Mutating a nanobody against a PRC-barrel domain protein

The target is a PRC-barrel domain containing protein from Streptosporangium.

Target sequence: MTVENLWTYRAGVFEDESLSVIGFDVETTDGVIGTVDEESNVAGDSFVVADVGFLSFGKRVLLPAAAVTRIDPHARSVHFSLGKEEIEGAPEFDENTYRSPAYRARLDDHYGRLPVA

Starting nanobody, numbered sequentially rather than by an antibody scheme: QVQLVESGGGMVQPGGSLRLSCAASGFTSNIKWMSWVRRAPGKGPEWVSTIFWGRGATNYADSVKGRFTISRDNAKNTLYLQMNSLKPEDTALYYCAAKVLGERPPHWGQGTQVTVSS

Modelled complex:
């Protein structure tokens, strides 16, 4: 995410802004790993929350919009530049604390260190 | 509410094969993925494999890749795990789990025992 905010979709990724991606497959560099459970399309605070099948059951992760490389409405998939290891290391999403400054700092630290794809 | 019932477990010699089944019933229309998870004696749960309901994408733990095959029968709402080249390390209670959109936590079955022993 070279010049863009983590929480902003890349230009051209979201061709139909009226589409909800809830229920779409989460596709990564390691293949499909989960399902979109929640989404935010707020300007400057865009992300998805994924329910991930290979992590401990009950763990959800927050994935930044800037990591999305493509949304495919036909295949019902959201494609990320992330792999399994980056997602396994992500701070766990908690619906009660995800807005806290401490949690957001951990997200910035985790995703901001990743190589630009 | 989704209910899951596993079957097909048993005792088998090393190198043998078993096919596990998981019958899903209730409101199954919103299942997004199903998984096999196993628990060996004295250990915590270990994810084995997942199949996604959309295009049928699959994923496997490294420890079973090439030996186990996950599949489903949409008409019967049944998940399968074909287990080949079984090893003593595969001995475990095998659970079926399902993620239903909008529901947490995932639904779990009761498990079916697999024992690989000489």
């Amino acid at each position: 995410m070279t010049v863009e905010n983590l929480w902003t979709y890349r230009a051209g990724v979201f061709e139909d802004e009226s589409l909800s991606v809830i229920g779409f497959d989460v596709e990564t560099t390691d293949g499909v790993i989960g399902t979109v459970d929640e989404e935010s399309n707020v300007a400057g605070d865009s992300f998805v929350v994924a329910d991930v099948g290979f992590l401990s059951f009950g763990k959800r992760v927050l994935l930044p919009a800037a990591a999305v490389t493509r949304i495919d409405p036909h295949a019902r998939s959201v494609h990320f530049s992330l792999g399994k290891e980056e997602i396994e290391g992500a701070p766990e999403f908690d619906e009660n604390t995800y807005r806290s400054p401490a949690y957001r700092a951990r997200l910035d630290d985790h995703y901001g260190r990743l190589p630009v794809a | 509410q989704v209910q899951l019932v596993e079957s097909g477990g048993g005792m088998v010699q090393p190198g043998g094969s078993l096919r596990l089944s998981c019958a899903a019933s209730g409101f199954t229309s919103n299942i997004k993925w199903m998984s096999w998870v196993r628990r060996a004696p004295g250990k915590g749960p270990e994810w084995v494999s997942t199949i996604f309901w959309g295009r049928g994408a699959t994923n496997y733990a490294d420890s079973v890749k090439g030996r186990f095959t996950i599949s489903r029968d949409n008409a019967k709402n049944t998940l399968y795990l074909q287990m080949n080249s079984l090893k003593p390390e595969d001995t475990a209670l095998y659970y079926c789990a399902a993620k239903v959109l909008g529901e947490r936590p995932p639904h779990w079955g009761q498990g079916t025992q697999v024992t690989v022993s000489s």

All structures and binding outcomes here are computed predictions, with no experiment behind them.

The first mutant is F52L/N59D/K99H, and the predicted verdict is a large loss. In the starting binder, Phe52 of CDR2 lies across target Val32, Ile33 and Gly34, Asn59 hydrogen bonds to the backbone of that valine, and Lys99 of CDR3 forms salt bridges with target Asp37 and Asp51. The mutant cannot be placed reliably on the target, so there are no new contacts to read, and the loss cannot be assigned to any one mutation. The starting design remains the parent sequence.

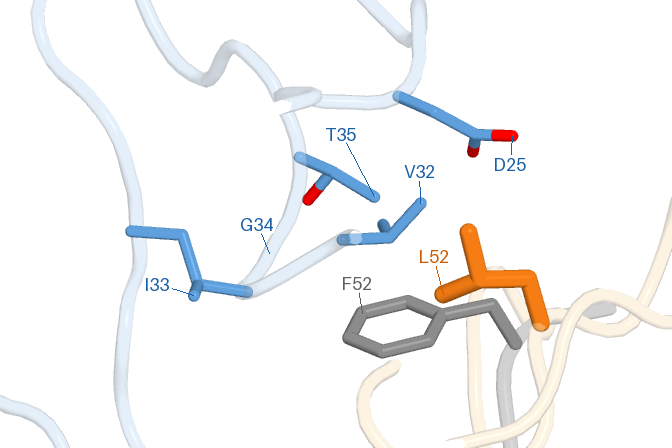
The F52L site, with the old side chain in gray, the new one in orange, and target Asp25, Val32, Ile33, Gly34 and Thr35 in blue. Only one of the repeated predictions is pictured each time, with dashes for its possible hydrogen bonds; only those that persist from model to model count as bonds in the text.

There is reason to expect that F52L alone makes binding weaker. Leucine gives up the target's Val32 to Gly34 stretch and touches Asp25 instead. The binder's Asn59 also loses its backbone hydrogen bond, and new contacts from its Trp33 and Trp47 do not compensate. A glycine leaves a strand's backbone exposed, and a flat aromatic ring probably covers that surface better than branched leucine does. Phe52 stays.

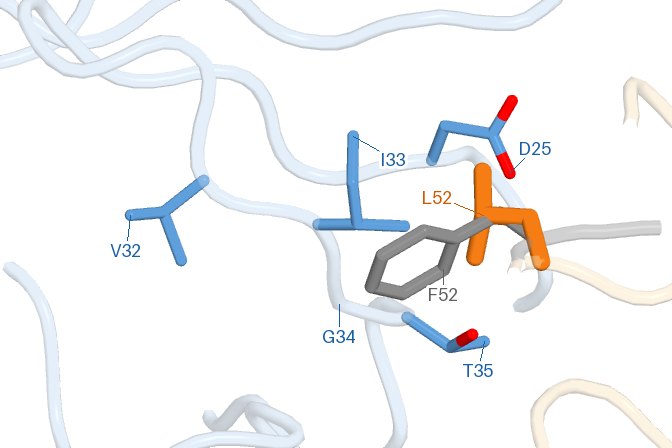
F52L beside target Asp25 and the strand from Val32 to Thr35.

What happens to predicted binding with F52Y is that it stays about level. Tyrosine keeps the contacts with target Val32, Ile33 and Gly34, which supports the idea that the ring matters here. It also hydrogen bonds to the backbone of Ile33 without clear benefit, perhaps because a polar group must give up water to make such a bond. The mutation is not kept.

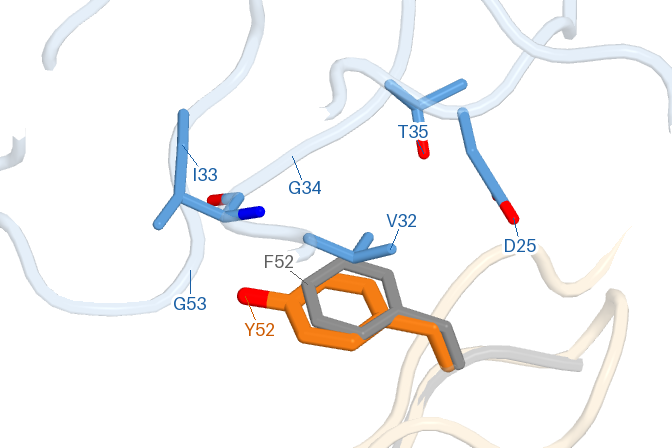
F52Y with target Val32, Ile33, Gly34 and their neighbors.

Against the parent sequence, R55G is predicted to make a poorer binder. Arg55 in CDR2 forms a salt bridge with target Glu27 and rests against target Ala75, whereas glycine makes no lasting contact. Losing a side chain that reaches the target is the likely cost, though glycine may also loosen the loop. Arginine is retained.

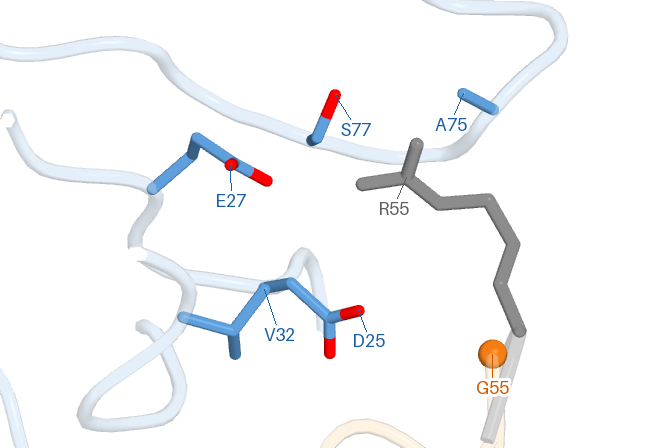
R55G near target Asp25, Glu27 and Ala75.

Introducing K99D is expected to lower binding sharply. The binder's Lys99 pairs its positive charge with target Asp37 and Asp51. Aspartate removes those salt bridges and puts a negative charge next to Asp51, presumably turning attraction into repulsion. The binder's Arg104 picks up a salt bridge with Asp37, but this does not rescue the mutant, which is dropped.

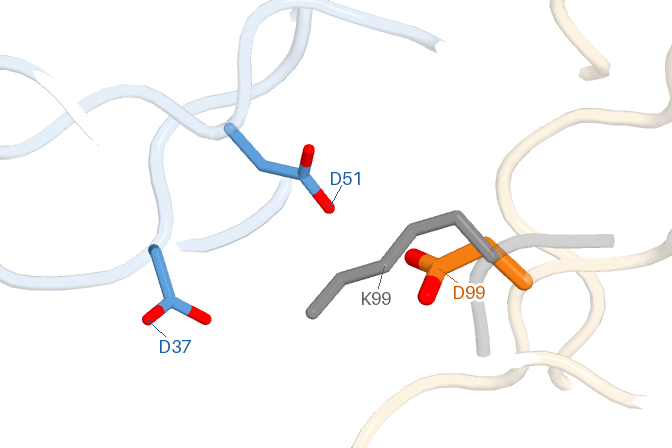
K99D with target Asp37 and Asp51.

For A97F, the computed verdict is neutral. Ala97, at the base of CDR3, has no stable contact with the target, and phenylalanine reaches target Phe57. Bringing aromatic rings together is often favorable, and the contacts do not explain why it earns nothing here. The parent sequence keeps its alanine.

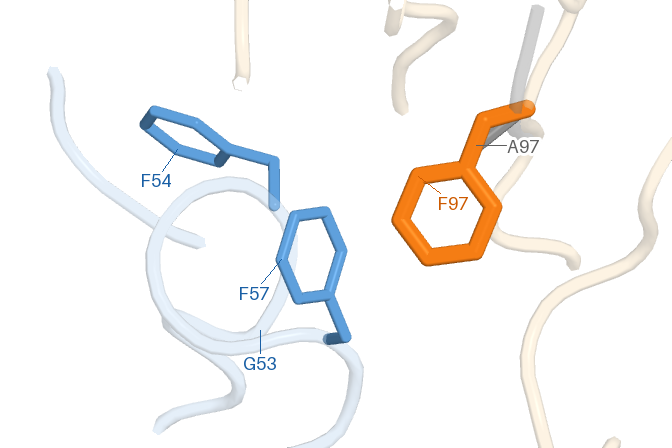
A97F with target Gly53, Phe54 and Phe57.

There is reason to expect that T50Y/L101R/P106S makes binding far weaker. In the parent sequence, Leu101 sits against target Ile22 and Gly23, while Thr50 and Pro106 only graze target Gly53 and Gly58, respectively. No trustworthy bound arrangement emerges for the mutant. Crowding by tyrosine, a charge on a nonpolar patch and a more flexible CDR3 are all possible causes, but they cannot be separated. None of these mutations is carried forward.

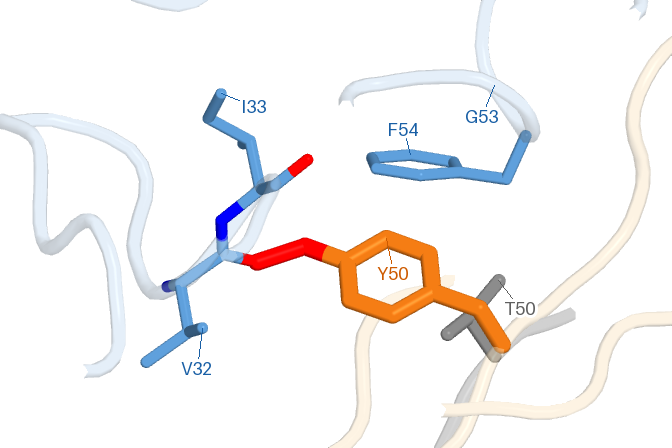
The T50Y site with target Val32, Ile33, Gly53 and Phe54.

What happens to modelled binding with K99R is that it goes down. Arginine preserves the positive charge and the salt bridge to target Asp51, but loses the one to target Asp37. Charge alone therefore seems insufficient: lysine's compact ammonium group may fit between these aspartates in a way that arginine's broad, flat end cannot. Lys99 stays.

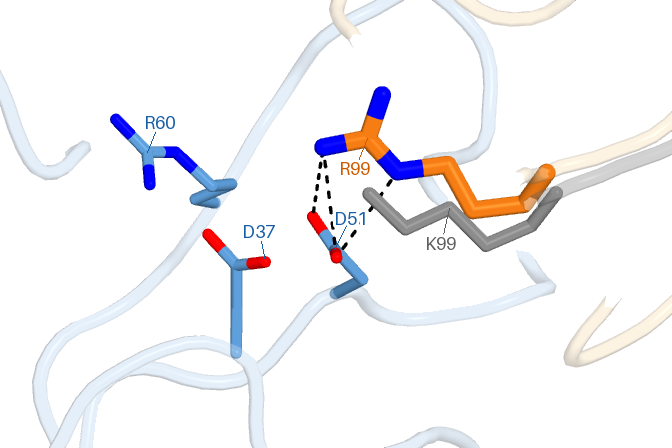
K99R with target Asp37, Asp51 and Arg60.

Against the parent sequence, P106Y is predicted to make a better binder. Where proline only brushes target Gly58, tyrosine lies against target Asp51, Gly53 and Gly58 and hydrogen bonds to Asp51. It appears to fill unused space while offering a donor to an acidic group. Nearby contacts shift too: binder Trp33 moves from target Gly53 to Phe54, binder Thr50 also meets Phe54, and binder Trp47 reaches target Leu55. P106Y joins the parent sequence.

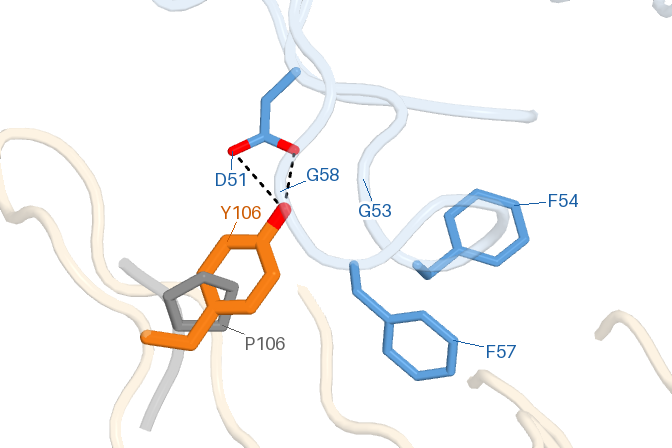
P106Y among target Asp51, Gly53, Phe54, Phe57 and Gly58.

Introducing Y106I is expected to lower binding. Isoleucine touches only target Gly58 and cannot supply the side-chain hydrogen bond to Asp51. The binder's Trp33, Val37 and Trp47 also lose their respective contacts with target Phe54, Phe57 and Leu55. Taken with the proline result, this suggests that the position benefits from tyrosine's reach, ring or hydroxyl, beyond simple nonpolar bulk. Tyr106 is retained.

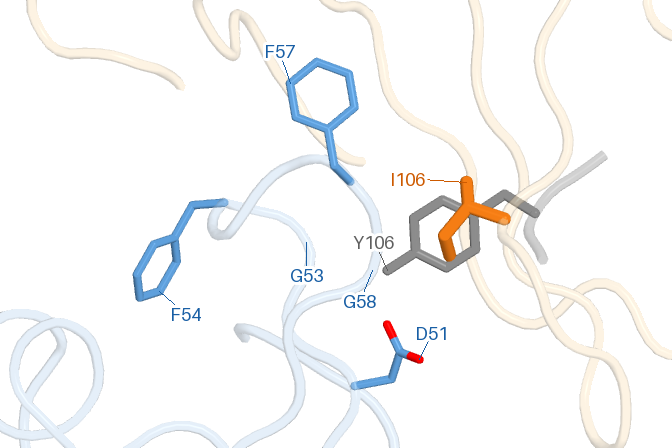
Y106I among target Asp51, Gly53, Phe54, Phe57 and Gly58.

Next is G54N, and the predicted verdict is a gain. The binder's Gly54 in CDR2 has no consistent partner on the target. Asparagine settles against target Asp25 and Arg76, hydrogen bonding to Asp25 and to the backbones of target Gly23 and Arg76. An amide can both donate and accept hydrogen bonds, which probably suits this mix of charged side chains and backbone groups. The parent sequence now carries G54N/P106Y.

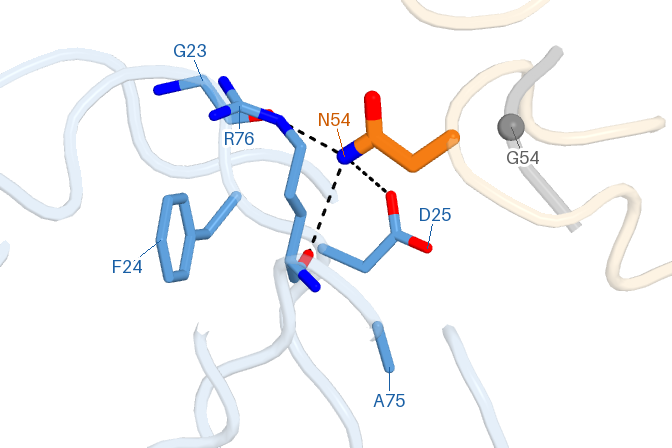
G54N with target Gly23, Phe24, Asp25, Ala75 and Arg76.

There is reason to expect that R55K makes binding neither stronger nor weaker. In the current parent sequence, Arg55 touches target Ala75 but no longer shows its salt bridge with target Glu27. Lysine restores that bridge and gives up Ala75. The exchange looks roughly even, and the mutation is not adopted.

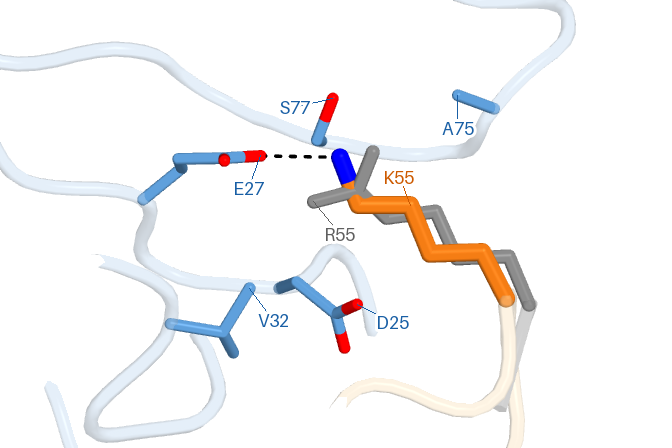
R55K near target Asp25, Glu27 and Ala75.

With N30S, predicted binding stays put. Neither asparagine nor serine at this CDR1 position makes a persistent contact with the target, so exchanging one small polar residue for another plausibly has little to act on. The parent sequence is unchanged.

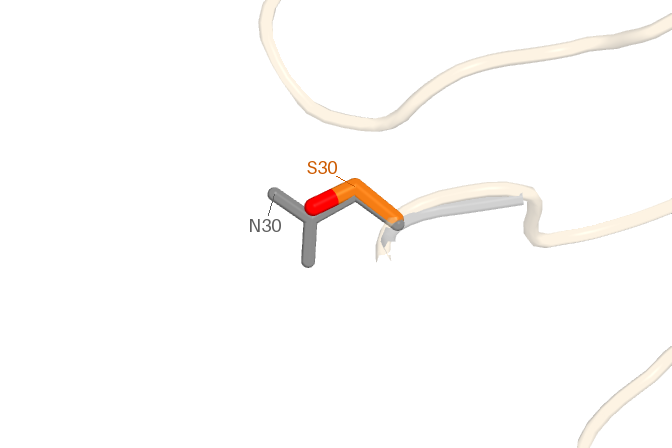
The N30S site, with no target residue close enough to be drawn.

Against the parent sequence, W33A/W53V/R55Q is predicted to give a better binder. Binder Ala33 still touches target Phe54, as tryptophan does, and Gln55 keeps arginine's contact with target Ala75. Binder position 53 has no regular contact as either tryptophan or valine. Elsewhere, binder Lys32 loses touch with target Gly23, and Tyr106 with target Gly58. These contacts do not explain the improvement. Removing bulky tryptophans might let the loops settle more easily, but no single mutation can be credited. All three enter the parent sequence.

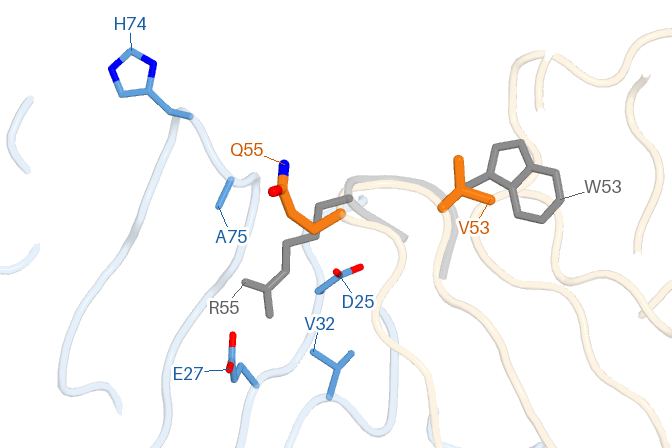
R55Q and W53V with target Asp25, Glu27, Val32, His74 and Ala75.

Introducing K32H/N54D/K99Y is expected to lower binding greatly. Binder Lys32 rests on target Thr35, near the like charge of target Arg76, while histidine only skims Gly23 and Thr35. Binder Asp54 gains a salt bridge with Arg76 but loses asparagine's hydrogen bonds. Tyr99 touches target Thr35 and Asp51 and hydrogen bonds to Asp37, yet cannot replace lysine's salt bridges. Earlier mutants make positions 54 and 99 plausible sources of the loss, though their shares are unknown. The mutant is discarded.

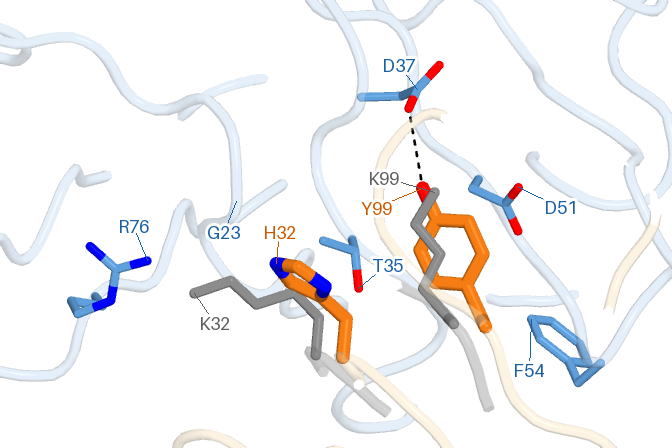
K99Y and K32H with target Gly23, Thr35, Asp37, Asp51 and Arg76.

For S35A/K99N/L101K, the computed verdict is a large loss. Binder Ala35 touches target Phe54 just as serine does. Asn99 hydrogen bonds to target Asp51 but forms no salt bridge, and Lys101 hardly reaches target Ile22, where leucine covers both Ile22 and Gly23. Binder Lys32 now pairs with target Asp37, without rescuing the design. The lost charge at 99 and the lost nonpolar contact at 101 are likely contributors, although neither is isolated here. The parent sequence stands.

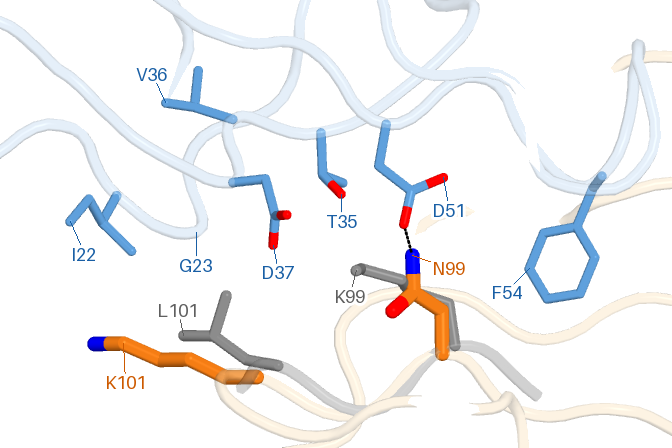
K99N and L101K with target Ile22, Gly23, Asp37, Asp51 and Phe54.

The best design overall is W33A/W53V/G54N/R55Q/P106Y. It is predicted to bind far better than the starting nanobody, and its interface is modelled with confidence.

Final sequence: QVQLVESGGGMVQPGGSLRLSCAASGFTSNIKAMSWVRRAPGKGPEWVSTIFVNQGATNYADSVKGRFTISRDNAKNTLYLQMNSLKPEDTALYYCAAKVLGERPYHWGQGTQVTVSS

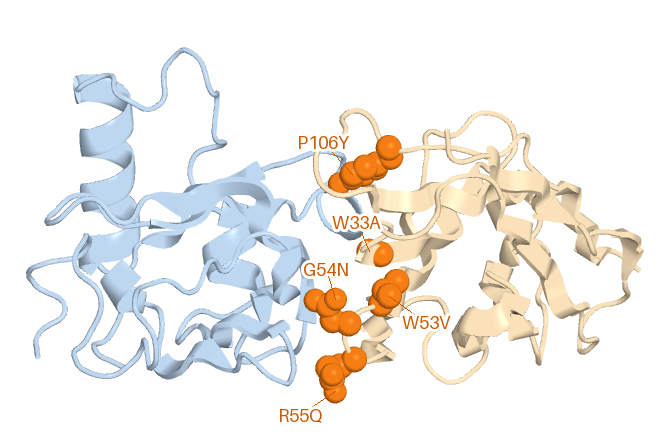
The whole final complex, with the target in pale blue, the binder in pale orange and the side chains that differ from the start as orange spheres.

The predictions favor a binder that meets the target's Asp37 and Asp51 with lysine at position 99, supported by a tyrosine at 106 that also hydrogen bonds to Asp51. In CDR2, they favor an aromatic ring at 52, either phenylalanine or tyrosine, over the target's Val32 to Gly34 strand, and asparagine at 54 to bond with target Gly23, Asp25 and Arg76. Binder position 55 seems to need a side chain that reaches the target, though not necessarily a charged one.

Around these, the best model covers target Phe54 and Leu55 with framework Trp47, surrounds Phe54 with the binder's small Ala33, Ser35 and Ala97, sets Leu101 against target Ile22 and Gly23, and bonds Asn59 to the backbone of target Val32. The individual value of those contacts is less certain.

The predictions argue against replacing binder Lys99, even with arginine and especially with aspartate. They also disfavor leucine at 52, glycine at 55 and isoleucine in place of Tyr106. The clearest predicted gains come from giving an underused position a side chain that both fits against the target and hydrogen bonds to it, while keeping the salt bridges of Lys99 intact.